The target is an archaeal thioredoxin domain-containing protein, possibly a single domain of the full chain, and the binder is a nanobody.

Target sequence: MEEARDPDAFRRIVLESPEPAVVMFWATWCPFCRRFKSEFERLRDELRARFVSVFLDDESNPLWEDYAVDVVPTIALFRDGEIIERENGVLGYGIDRAMARAFADRAVRRLSGGIGSQPR

Starting nanobody: QLQLVESGGGLVQPGGSLRLSCAASGFTFSEYAMAWVRQPHGKGLEYIAQIGPKGGRKYYSDSVKGRFTISRDNAKNTLYLQMNSLKPEDTAMYYCAKSDNRGFFVIDYKGQGTQVTVSS

Predicted complex (target, then binder):
Amino acid sequence: MEEARDPDAFRRIVLESPEPAVVMFWATWCPFCRRFKSEFERLRDELRARFVSVFLDDESNPLWEDYAVDVVPTIALFRDGEIIERENGVLGYGIDRAMARAFADRAVRRLSGGIGSQPR
Amino acid sequence: QLQLVESGGGLVQPGGSLRLSCAASGFTFSEYAMAWVRQPHGKGLEYIAQIGPKGGRKYYSDSVKGRFTISRDNAKNTLYLQMNSLKPEDTAMYYCAKSDNRGFFVIDYKGQGTQVTVSS
Repeated sequence: MEEARDPDAFRRIVLESPEPAVVMFWATWCPFCRRFKSEFERLRDELRARFVSVFLDDESNPLWEDYAVDVVPTIALFRDGEIIERENGVLGYGIDRAMARAFADRAVRRLSGGIGSQPR
Repeated sequence: QLQLVESGGGLVQPGGSLRLSCAASGFTFSEYAMAWVRQPHGKGLEYIAQIGPKGGRKYYSDSVKGRFTISRDNAKNTLYLQMNSLKPEDTAMYYCAKSDNRGFFVIDYKGQGTQVTVSS
């Protein structure tokens, strides 16, 4: 599991990635994030993508606003520097197994449909 | 050792305001996210507001957004809830909760909360 602890690391690991990345935006001080961790790791077993934990412990981190992260945890599929699938956490609840399942199903479809080649 | 003592509740008319306080002790207050939860009589707990450890990230349920403001004073180890435009539906026992390392917000079960009653 790759980790991005500041915006520069996020840029290098996620935005500049040649491969799709599944990102968890989270903070270590958020209890719902800690409970979601095992489910996020289960997604890694199901998806062929880079998995990245993005730490938002610094409440002034610009990534909170840049990606409209209102509630943590929030998970997103990045491809070519852009979010192509997303699941936001719910206040007081986080992300449960059904929400994670729905995200995974959408991510599988996007990753399969996005593999088409273009002539060079 | 954990103590969370709520106060500031009372009887108020619809449209009125109250300010709740939560005095915290037994832990390093500034290291933990805090929340307000409420329990209407005969109903389950509802998470209504959450605040990050430094007070920089605040989140609200749709039922209170725009009317309630969560805040904290880390120098006084105190959490606050300013409640404006109160409605009869806000009638409940109010509790503060501390984040923990196991993925929960913890209520001090020895505390009684603070009752808010909104009635004509």

The site on the target comprises P31, F32, R34, R35, W64 and E65 in helices, and W29, C30, E59, S60, D70, V71, L91 and G92 in loops. Numbering is sequential along each chain, with no antibody scheme applied. Every structure and binding verdict here came from prediction; nothing was measured. The starting nanobody, the initial lead, could not be placed on the target with confidence.

## Mutant 1: G52S

For G52S, in CDR2, the predicted binding verdict was favorable. A defined complex emerged, with the serine lying against target W29 and E59 and hydrogen bonding to the latter. Its small hydroxyl side chain probably supplied an anchor that glycine could not. This mutant became the current lead.

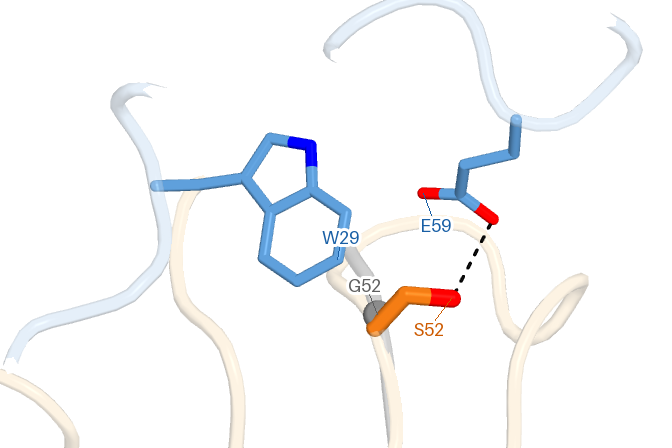
G52S beside target W29 and E59, with the old side chain gray, the new one orange and target residues blue. In every panel, a dashed line is a polar contact in that particular model; the text goes by what most predictions agree on, which may be fewer bonds.

## Mutant 2: G56L

G56L, further along CDR2, was computed to be detrimental. Leucine kept the backbone hydrogen bond to target E59 and added packing against E59 and S60, but the pose shifted. Binder R102 reached target W29 while binder S52 and P53 left it, and binder R57 lost its hydrogen bond to the E59 backbone. Those losses apparently outweighed the gains, and the lead stood.

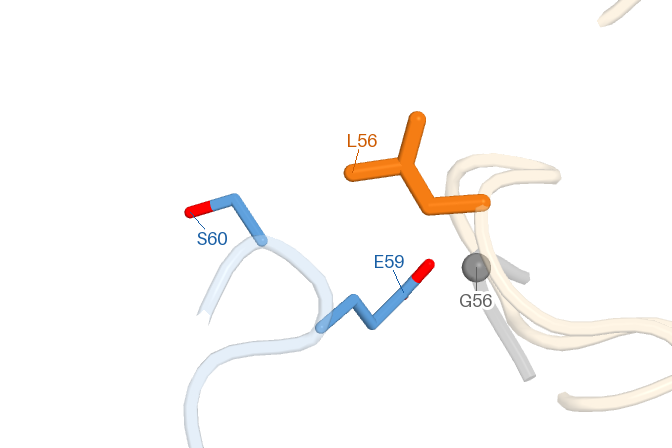
G56L with target E59 and S60.

## Mutant 3: A33T/S52G/G56R

The A33T/S52G/G56R mutant, spanning CDR1 and CDR2, was predicted to bind far less strongly than the current lead. No reliable pose remained. Undoing the serine that engaged target W29 and E59 was the obvious suspect, although the edits were not separated. None was kept.

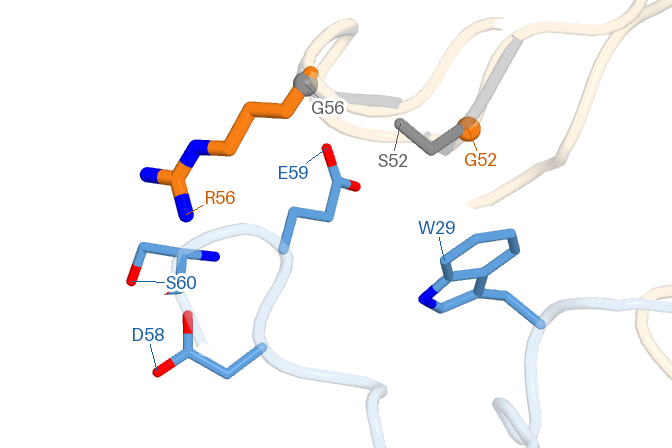
S52G and G56R, laid onto the earlier pose, with target W29, D58, E59 and S60.

## Mutant 4: N101W

When N101W was modeled in CDR3, the stability of the complex was essentially unaffected. Asparagine had only grazed target R34. The tryptophan residue hydrogen bonded to it through the backbone, which needs no indole ring, and binder R57 gained packing on target E59. The edit was set aside.

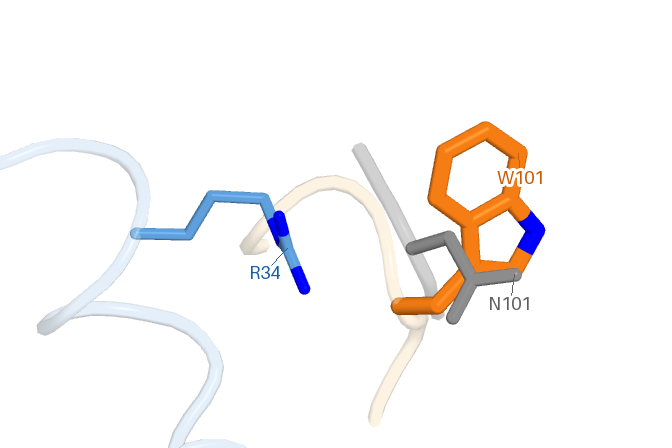
N101W with target R34.

## Mutant 5: D100Y

Applied to this binder, the CDR3 edit D100Y was predicted to be severely detrimental. Aspartate had made a backbone hydrogen bond to target R34; with tyrosine, the nanobody could no longer be docked confidently. The ring may have disturbed the loop, or the negative charge may have mattered beside the arginine. Aspartate stayed.

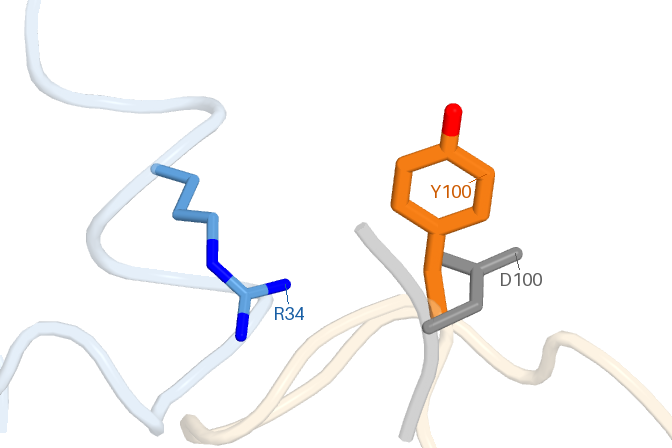
D100Y, laid onto the earlier pose, with target R34.

## Mutant 6: F104E

For F104E, also in CDR3, the computed verdict was favorable. Phenylalanine had rested against target R35, whereas glutamate only brushed target P31 and R35, so direct contacts did not explain the gain. An acid may simply suit the positive patch around target R34 and R35, though no salt bridge appeared. The edit joined the current lead.

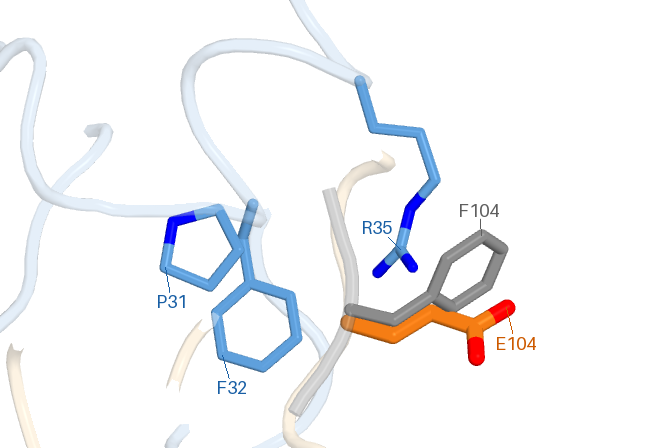
F104E with target P31, F32 and R35.

## Mutant 7: A33L/G56L/N101Y

A33L/G56L/N101Y, with an edit in each CDR, came out of the prediction as beneficial. Binder L33 lay against target W29, as alanine had. Binder L56 added packing to its backbone hydrogen bond with target E59, Y101 remained at the fringe of target R34, and binder F105 picked up target G92.

No single edit could take the credit. G56L alone had hurt an earlier lead, so either its context mattered or its companions covered the cost. All three were carried forward.

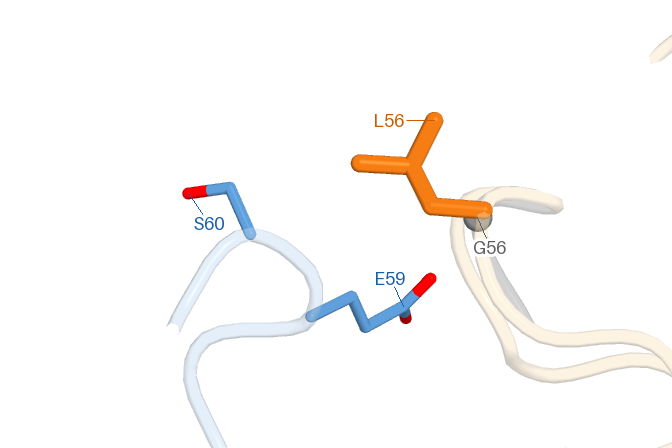
The G56L edit of this mutant with target E59 and S60.

## Mutant 8: S99V

With S99V, at the start of CDR3, predicted binding was weaker than for the current lead. Serine had sat against target P31. Valine reached target F32 as well, but binder Y47 lost its packing on target Y93. The branched side chain may have nudged the surfaces out of register, and it was not kept.

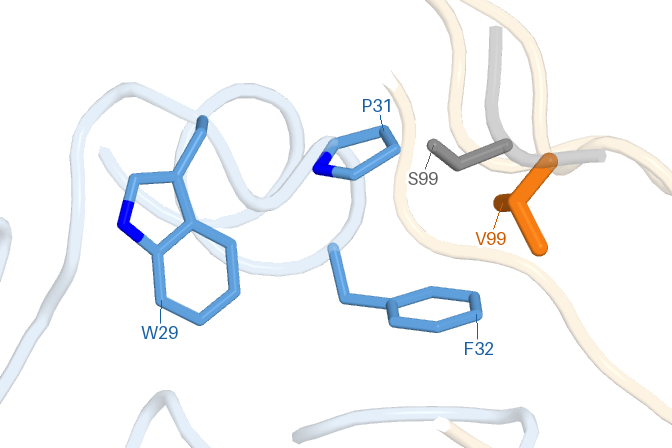
S99V with target W29, P31 and F32.

## Mutant 9: G55A/F105Y

Modeling G55A/F105Y, in CDR2 and CDR3, left the complex about as stable as before. Alanine preserved the backbone hydrogen bond to target E59, and tyrosine covered target F32 and G92 just as phenylalanine had. The added methyl and hydroxyl found no new partners, and the lead was unchanged.

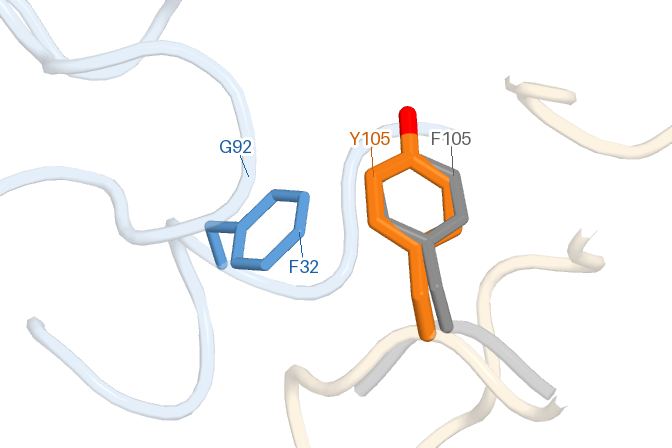
F105Y with target F32 and G92.

## Mutant 10: Y101Q/V106G

In this binder, the CDR3 pair Y101Q/V106G was predicted to benefit binding. Glutamine packed against target R34, which tyrosine had merely skimmed. Glycine came within light contact of target P31, F32 and R35, where valine had had no consistent partner. Binder Y47 traded target Y93 for F32, while binder F105 lost its packing on F32. Less bulk may have let the loop settle against the helix, but neither edit was isolated. Both entered the current lead.

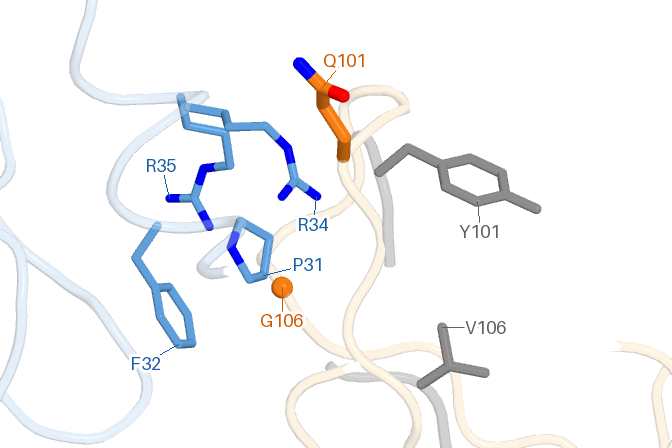
Y101Q and V106G with target P31, F32, R34 and R35.

## Mutant 11: S52T

The CDR2 mutant S52T was predicted to bind far less strongly than the current lead. Threonine retained the packing on target W29 and E59 and the hydrogen bond to E59, so the contacts offered no explanation. Perhaps its extra methyl strained a tight fit. Serine was retained.

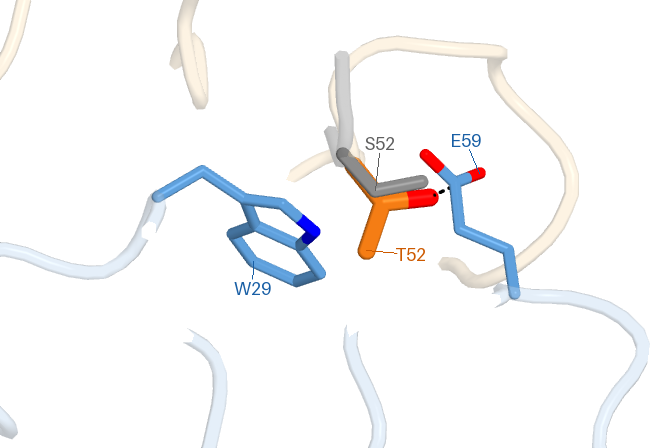
S52T with target W29 and E59.

## Mutant 12: R57S

When R57S was modeled in CDR2, the complex was greatly destabilized. Arginine had hydrogen bonded to the backbone of target E59, lain against W64 and formed a salt bridge with E65. Serine made only glancing contact with target E59 and D70, and binder G55 lost its backbone hydrogen bond to E59 too. Serine seemed to lack both the reach and the charge, and was dropped.

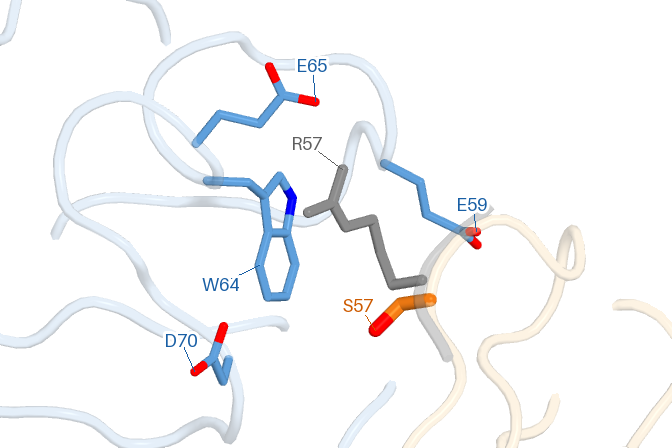
R57S with target E59, W64, E65 and D70.

## Mutant 13: Q101D

Applied to CDR3, Q101D was predicted to be neutral for binding. Aspartate exchanged glutamine's packing on target R34 for a salt bridge with it, plus packing on target P31. Surface salt bridges often barely repay the cost of shedding water, which could explain the tie. The lead kept glutamine.

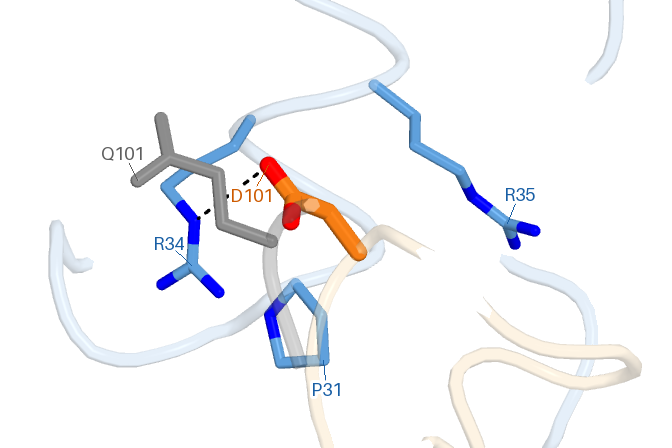
Q101D with target P31, R34 and R35.

## Mutant 14: R57Y

For R57Y, back in CDR2, the predicted verdict was strongly unfavorable. Tyrosine preserved the hydrogen bond to the target E59 backbone and the contact with W64, and also packed against E59. However, the salt bridge to target E65 disappeared, as did the bond from binder G55 to E59. Serine had shared both losses, suggesting that bulk could not replace arginine's charge and geometry. Arginine stayed.

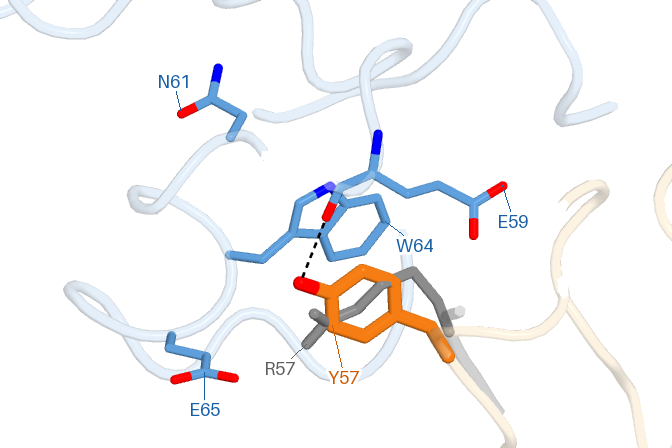
R57Y with target E59, N61, W64 and E65.

## Mutant 15: L33R

L33R, in CDR1, was computed to be highly detrimental. Arginine still lay against target W29, but binder Y47 lost its hold on target F32. Alanine and leucine had both been accommodated here, so a long, charged side chain was probably hard to bury beside the indole. The edit was rejected.

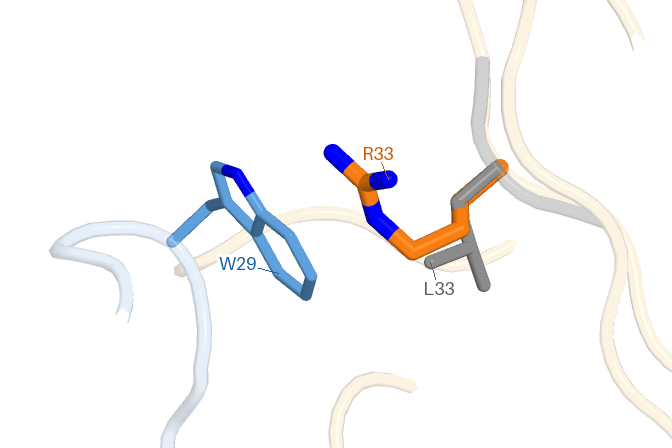
L33R with target W29, the old binder laid onto the new pose.

## Mutant 16: D100L/F105Y

The CDR3 mutant D100L/F105Y was expected to bind less strongly than the current lead. Already faint contacts thinned further: binder residue 100 kept target P31 but lost R34, and residue 105 kept target G92 but lost F32. Binder Y47 also came away from F32. Since D100Y had hurt and F105Y had been tolerated in another pair, losing aspartate was the likelier cause, though unproven. Neither edit was kept.

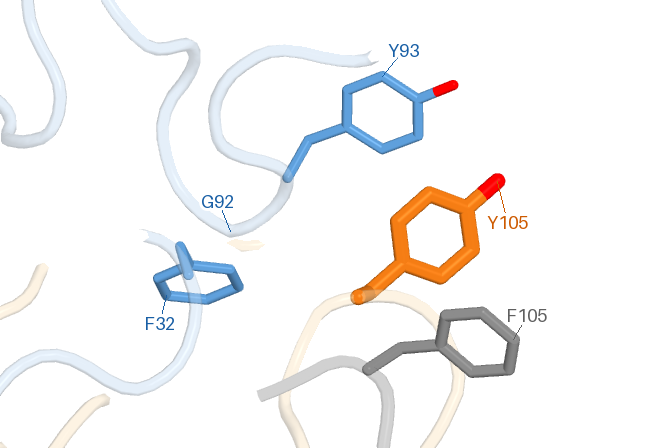
F105Y with target F32, G92 and Y93, the old binder laid onto the new pose.

## Mutant 17: Q50W

With Q50W modeled at the base of CDR2, the complex was destabilized. Tryptophan kept glutamine's contact with target L91 and added one with target W29, so the contacts did not account for the decline. The large ring may have crowded the interface. Glutamine remained.

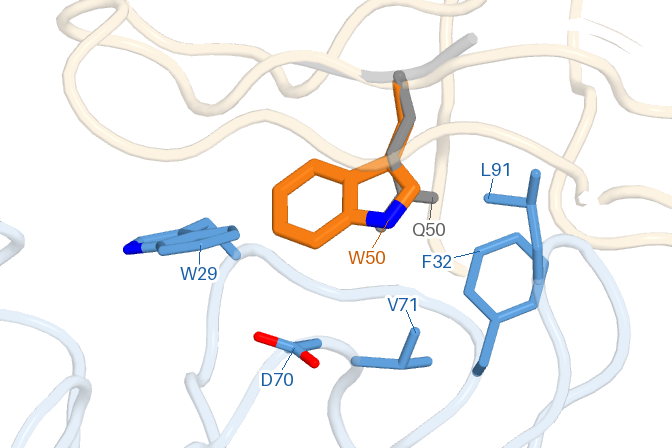
Q50W with target W29, F32, D70, V71 and L91.

## The final design

The best design was mutant 10, carrying A33L/G52S/G56L/N101Q/F104E/V106G relative to the start. It was predicted to bind far better than the starting nanobody, with a confidently modeled interface.

Final sequence: QLQLVESGGGLVQPGGSLRLSCAASGFTFSEYLMAWVRQPHGKGLEYIAQISPKGLRKYYSDSVKGRFTISRDNAKNTLYLQMNSLKPEDTAMYYCAKSDQRGEFGIDYKGQGTQVTVSS

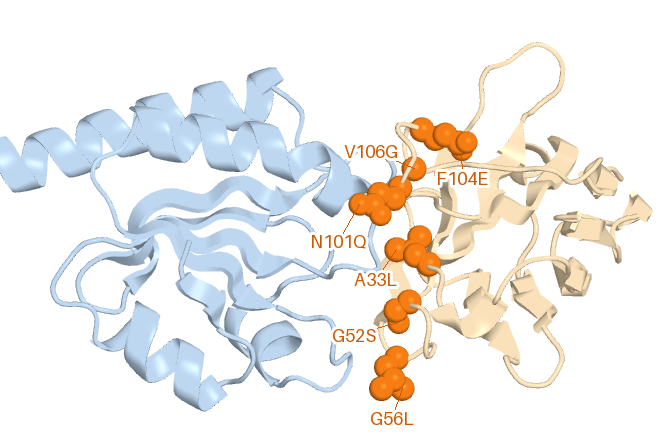
The final complex, with the target pale blue, the binder pale orange and side chains that differ from the start as orange spheres.

The predictions favored an interface anchored by CDR2 around target W29 and E59. Binder S52 touched both, P53 lay against W29, and the backbone of binder residues 54 to 56 hydrogen bonded to E59. Position 52 called for serine's small hydroxyl side chain, with neither glycine nor threonine a substitute. Position 57 called for arginine, long and positive enough to span target E59, W64 and E65.

Around that anchor, binder L33 covered target W29, framework Y47 met target F32, L91 and G92, binder Q50 met L91, and binder Y59 met target D70, V71 and L91. Facing the helix bearing target P31, R34 and R35, the predictions favored small, polar or acidic CDR3 residues: S99, D100, E104, and Q101 together with G106, although position 101 tolerated variety.

They argued against arginine at binder position 33, added bulk at 50, 52 or 99, and large uncharged replacements for D100. Extra packing was no guarantee of better predicted binding, especially when it cost contacts elsewhere.